Researcher: How does an antibody grip a surface where greasy helical side chains lie among charges and beside a strand's polar backbone? Burying the former is favorable, but taking water from the rest has a cost. The target is an ABM domain-containing protein from an unclassified Campylobacter.

Its sequence is: MNEQISIVVITKPVNSDIKVVKEVIEKAVNSAFNEAGTLMYEWSINGDELHVIERYKDKEAVLAHIKNLASLVEELPKLGVTSKFYIYGEVGDEVKKLLEPRGAVFMSKIGGFIK

The starting antibody Fv is: VH: QVQLQESGPGLVKPSETLSLTCTVSGGSIIGFSDYLGWIRQPPGKGLEWIGSILNGGRTYYNPSLKSRVTISVDTSKNQFSLKMNSMTAADTAVYYCARIFFFFVLDDNRLAAIESMYWGQGTLVTVSS VL: QSALTQPPSVSGAPGQRVAISCTGSSAYIGEGGFVHWYQQLPRTAPKLLIYGNDFRPSGVPDRFSGSQSGTSASLVITGLQPEDEADYFCQSYDYDIDIRVFGTGTKVTVL

Modeller: Every structure and binding effect here is a computed judgment of the interface, not a measurement. Numbering is sequential along each chain, rather than by an antibody scheme.

Researcher: The opening step combines heavy-chain F32L, F101Y and F104L with light-chain D98E. What happens?

Modeller: Predicted binding is improved, and this becomes the working design. The starting antibody has no reliable placement. Now heavy-chain L32, in CDR-H1, lies along the target strand, hydrogen bonding backbone to backbone with T82. In CDR-H3, Y101 meets target P77 and L104 nestles against target I66, L98 and L99. Light-chain E98 forms a salt bridge with target R102, perhaps helped by its extra length. No single mutation can take the credit.

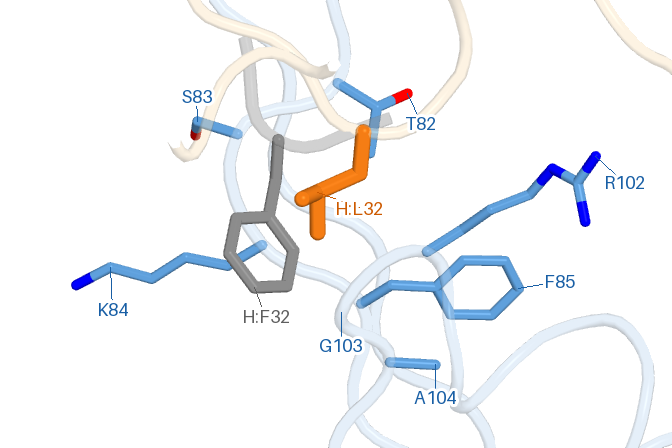
Heavy-chain F32L, with the old side chain gray, the new one orange, and target residues including T82, S83, K84 and G103 blue. These views use one predicted model apiece and draw its polar contacts as dashes; the text follows the consensus of the predictions, so the two can differ.

Researcher: What about heavy-chain S33D?

Modeller: Predicted binding is essentially unchanged, so the working design stays. Serine only grazes target T82, whereas aspartate hydrogen bonds to its backbone and rests against target V81. Heavy-chain V2 loses contact with target V14, which may offset that.

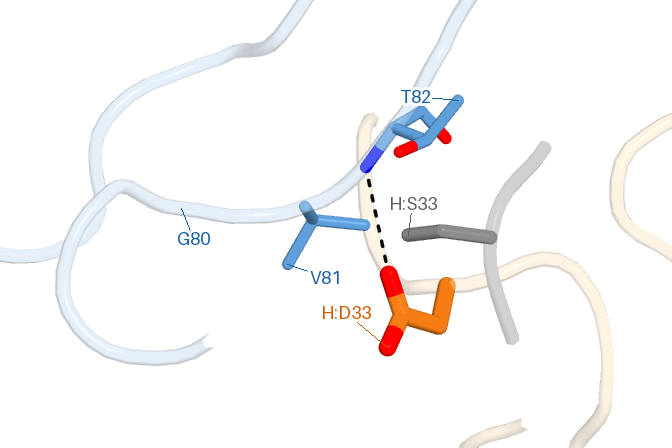
Heavy-chain S33D beside target G80, V81 and T82, with the old binder laid onto the new pose.

Researcher: And heavy-chain I30L with Y101W?

Modeller: The score is about level, and neither is kept. Either residue at heavy-chain 30 only brushes target V81. Tryptophan meets target P77 as tyrosine does, so the larger ring finds no new partner.

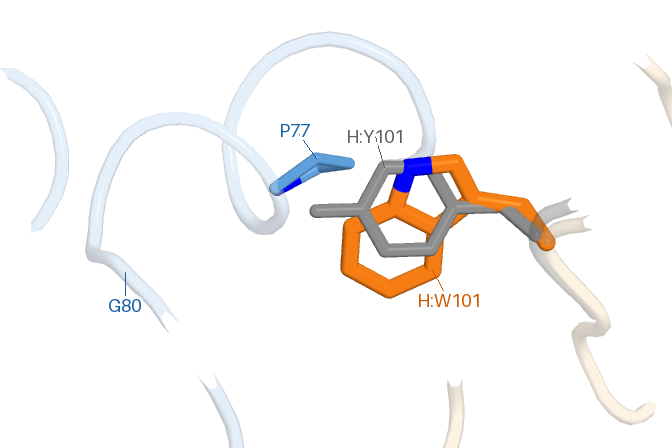
Heavy-chain Y101W beside target P77 and G80.

Researcher: How do heavy-chain G26I, L32D and F102Q fare with light-chain Y93D?

Modeller: They bring a large predicted loss and are discarded. The antibody can no longer be placed with confidence. Previously, heavy-chain G26 skims target V14, L32 lines the strand, and F102 covers target L99 and R102, while light-chain Y93 hydrogen bonds to that arginine. Replacing hydrophobic side chains with polar ones plausibly undermines the packing, though the effects cannot be separated.

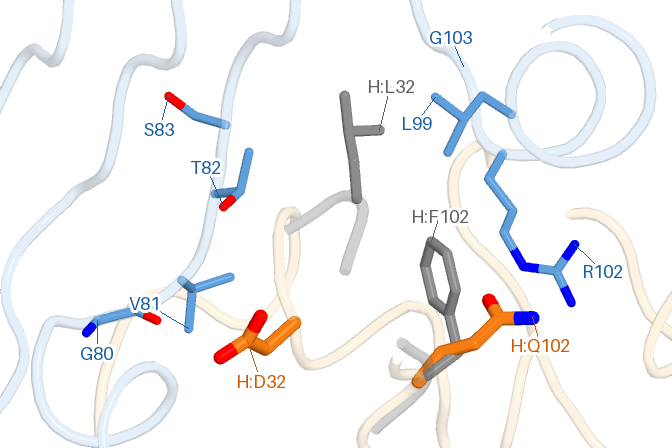
Heavy-chain L32D and F102Q laid onto the earlier design's pose, near target T82, S83, L99 and R102.

Researcher: What comes of heavy-chain L106I, A113L and S116L?

Modeller: The modelled interaction gets stronger, and all three CDR-H3 mutations are kept. Heavy-chain L113 settles against target L98 and R102, which alanine hardly reaches. Heavy-chain I106 retains target L63 and K67, and L116 just reaches target V73. Better filling at 113 is a plausible explanation, but this step does not isolate it.

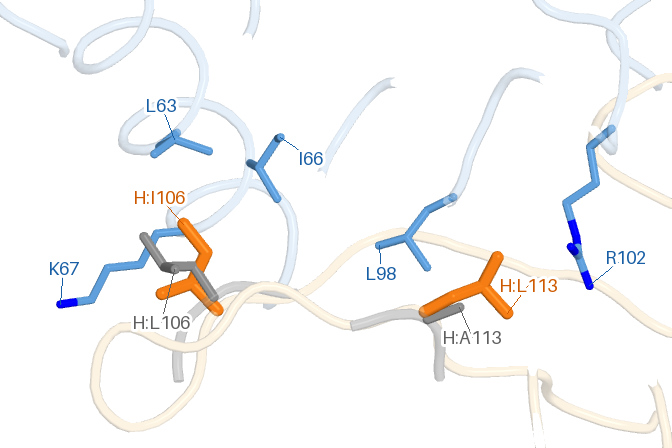
Heavy-chain L106I and A113L with target L63, I66, K67, L98 and R102.

Researcher: Take heavy-chain R99I, L111N and L116F with light-chain P57R.

Modeller: That variant is far inferior by the score and is dropped. Heavy-chain L111 spans target L63, I66, E94, V95 and L98; asparagine keeps only E94. A polar amide probably suits this largely hydrophobic patch poorly. Heavy-chain I99 also loses arginine's faint contacts. Closer packing of heavy-chain F116 with target V73, and light-chain R57 with target E74, does not compensate.

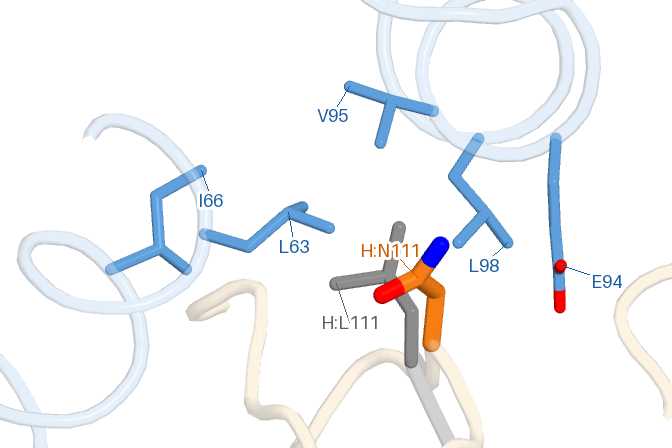
Heavy-chain L111N with target L63, I66, E94, V95 and L98.

Researcher: What does light-chain P57K do alone?

Modeller: It gives a predicted gain and joins the working design. Proline in this CDR-L2 position scarcely reaches target E74, while lysine lies against it and forms a salt bridge. Charge pairing is a likely contributor, but contacts also shift elsewhere: heavy-chain F103 gains target L76 and P77, and heavy-chain E115 loses its salt bridge to target R102.

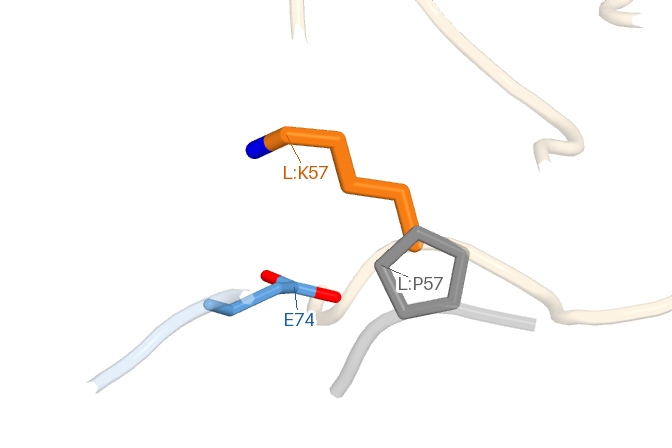
Light-chain P57K beside target E74.

Researcher: And heavy-chain Y101V and V105I with light-chain Y93H and D96E?

Modeller: Predicted binding holds about steady, so none is adopted. Heavy-chain V101 still meets target P77, I105 sits closer against target A70, and light-chain E96 pairs with target K97. However, light-chain H93 lacks tyrosine's hydrogen bond to target R102, and heavy-chain L32 loses much of its packing. The changes may cancel.

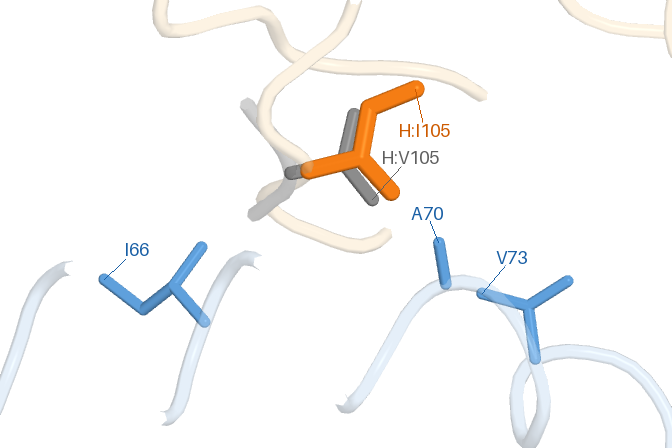
Heavy-chain V105I with target I66, A70 and V73.

Researcher: How about heavy-chain F103W and L111V?

Modeller: This is expected to be a weaker binder, and the working design stands. Heavy-chain W103 gains target L69 but gives up P77. Heavy-chain V111 adds a backbone hydrogen bond to target E94 but loses L63 and I66. Valine may be too short to span the patch, although the tryptophan could also be responsible.

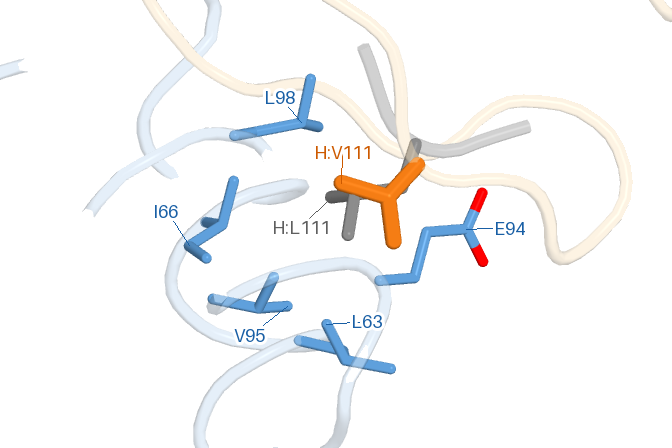
Heavy-chain L111V with target L63, I66, E94, V95 and L98.

Researcher: What follows from heavy-chain S28P, S33D and N55Y with light-chain K57A?

Modeller: The result is superior by the score, and all four carry forward. Heavy-chain P28 fits against target K12, P13, V14 and V81, where serine makes only glancing contact. Heavy-chain D33 adds a hydrogen bond to the backbone of target T82. In CDR-H2, Y55 bonds to the backbone of target P101 and G103, where asparagine has no stable contact. Light-chain A57 gives up the salt bridge to target E74, so that pairing appears dispensable here. S33D alone is neutral in the earlier setting, which suggests that it is not the sole cause.

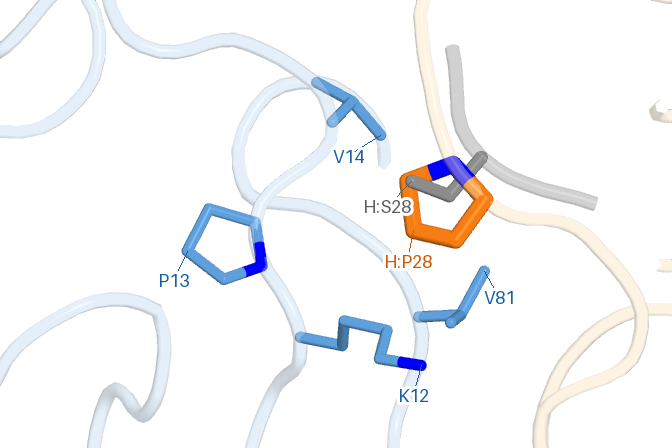
Heavy-chain S28P with target K12, P13, V14 and V81.

Researcher: Consider heavy-chain L54Y with light-chain G33S.

Modeller: Predicted binding is improved, and both enter the working design. Heavy-chain Y54 hydrogen bonds to the backbone of target R102, something leucine's side chain cannot do. Heavy-chain I114 regains target V73, while Y55 loses its packing with target R102 and its bond to G103. Light-chain 33 has no lasting target contact either way, so the tyrosine is the likelier cause, though serine could act indirectly.

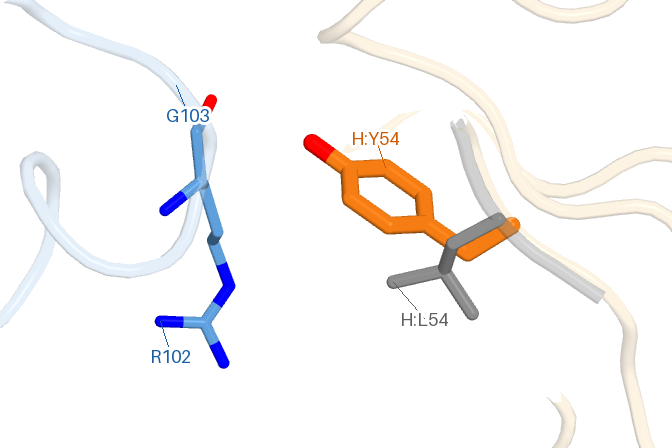
Heavy-chain L54Y beside target R102 and G103.

Researcher: What of heavy-chain G27I, L32Y and I106M with light-chain Y95N?

Modeller: The modelled interaction gets much weaker, and none is kept. Heavy-chain Y32 preserves leucine's contacts, and I27 gains packing against target V14 and V81. But neighboring heavy-chain P28 loses target K12 and P13, and D33 loses its bond to the target backbone. Heavy-chain M106 lets go of target I66, and light-chain N95 only skims target L98, which tyrosine covers. Added bulk may displace CDR-H1, but the losses are too scattered to assign.

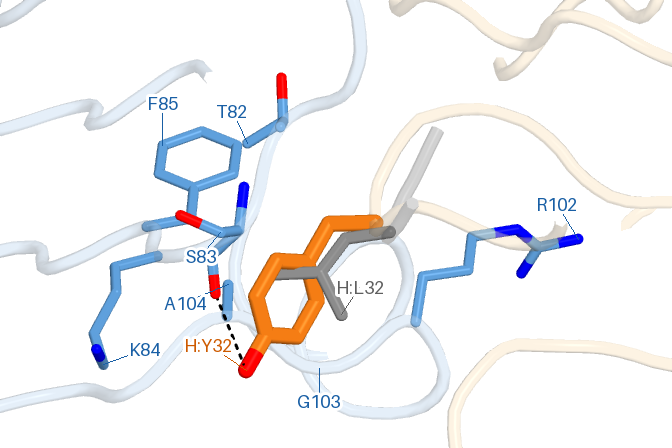
Heavy-chain L32Y with target T82, S83, K84, F85 and G103.

Researcher: And heavy-chain G31S with L113T?

Modeller: Predicted binding is sharply reduced, so both are dropped. Heavy-chain T113 loses leucine's hold on target L98 and R102, perhaps because it is shorter and more polar. Heavy-chain S31 presses closer to target V81 and T82 than glycine does, while P28 slips off target K12 and P13. Either mutation could matter.

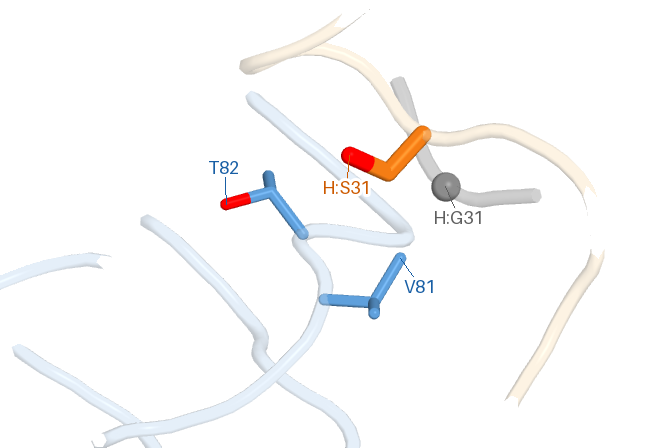
Heavy-chain G31S beside target V81 and T82.

Researcher: How does a step with heavy-chain G26M, L104I, V105L and I114F turn out?

Modeller: It is a predicted loss, leaving the working design as it is. Heavy-chain M26 leans on target V14, and L105 and F114 keep their respective target partners, A70 and V73. Heavy-chain I104 loses target V95, possibly through its different branching. Elsewhere, heavy-chain L116 loses target V73 and light-chain Y51 its packing against target E74, so no single cause stands out.

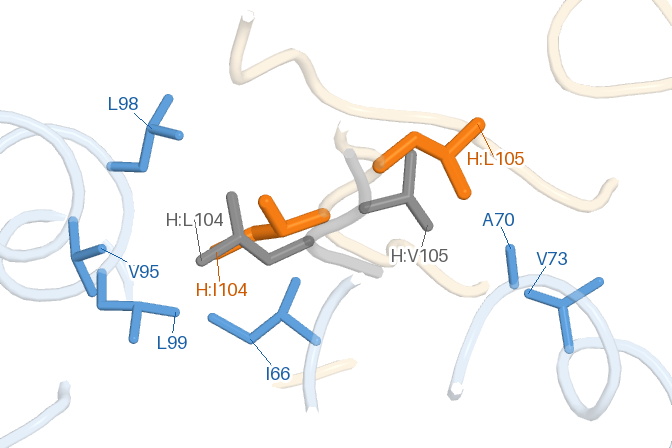
Heavy-chain L104I and V105L with target I66, A70, V73, V95, L98 and L99.

Researcher: What about heavy-chain Y101F with L113I?

Modeller: That is expected to be a much weaker binder and is set aside. Heavy-chain F101 still meets target P77, I113 still meets target L98 and R102, and only P28's contact with target P13 disappears. The contacts do not explain so large a drop.

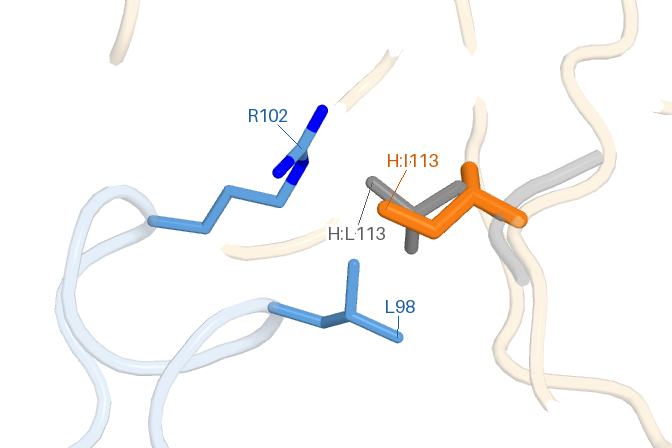
Heavy-chain L113I beside target L98 and R102.

Researcher: And heavy-chain L32I with D33N?

Modeller: There is no clear predicted change, and neither is retained. Heavy-chain I32 keeps leucine's backbone pairing and packing. Heavy-chain N33 keeps the bond to the backbone of target T82, but loses the other bond to that residue and contact with V81. New contacts elsewhere, including heavy-chain Y54 against target R102, may compensate.

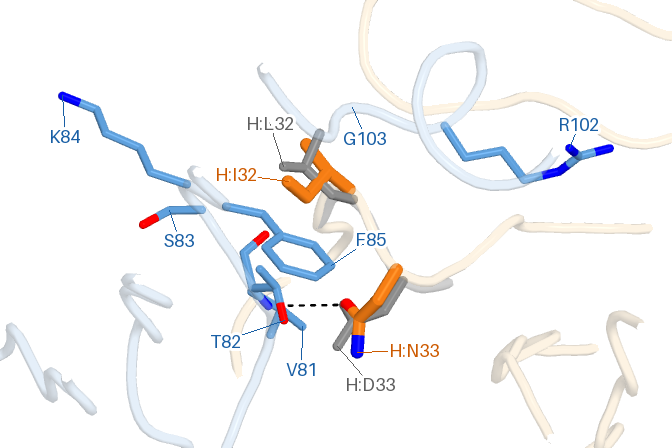
Heavy-chain L32I and D33N with target V81, T82, S83, K84 and G103.

Researcher: Which design comes out best overall?

Modeller: The current working design, which is far superior to the start by the score and has a confidently predicted interface. It carries heavy-chain S28P, F32L, S33D, L54Y, N55Y, F101Y, F104L, L106I, A113L and S116L, with light-chain G33S, P57A and D98E.

Its sequence is: VH: QVQLQESGPGLVKPSETLSLTCTVSGGPIIGLDDYLGWIRQPPGKGLEWIGSIYYGGRTYYNPSLKSRVTISVDTSKNQFSLKMNSMTAADTAVYYCARIYFFLVIDDNRLALIELMYWGQGTLVTVSS VL: QSALTQPPSVSGAPGQRVAISCTGSSAYIGEGSFVHWYQQLPRTAPKLLIYGNDFRASGVPDRFSGSQSGTSASLVITGLQPEDEADYFCQSYDYDIEIRVFGTGTKVTVL

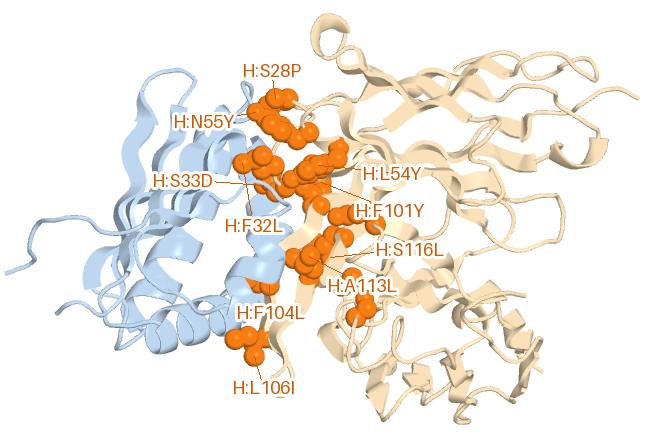
The whole final complex, with the target pale blue, the binder pale orange, and side chains that differ from the start as orange spheres.

Researcher: So what does this target want from a binder?

Modeller: The predictions favor a hydrophobic CDR-H3 across the target's helices. That means leucines at heavy-chain 104, 111 and 113 over the region of target I66, V95 and L98, with heavy-chain I106 near target L63 and F103 against target V73, L76 and P77.

Along the strand, they favor an aliphatic residue at heavy-chain 32 pairing its backbone with target T82, a hydrogen-bonding side chain at heavy-chain 33, and proline at heavy-chain 28. Around target R102, they favor packing from heavy-chain F102, a hydrogen bond from heavy-chain Y54 and the negative charge of light-chain E98. Heavy-chain 101 and light-chain 57 appear to accept several side chains.

The predictions disfavor shorter or polar residues at heavy-chain 111 and 113, and polar replacements at heavy-chain 32 and 102. Even swapping leucine for isoleucine at heavy-chain 104 or 113 deserves caution. Most of these preferences are inferred from mutations made together, so each is less certain than the overall pattern.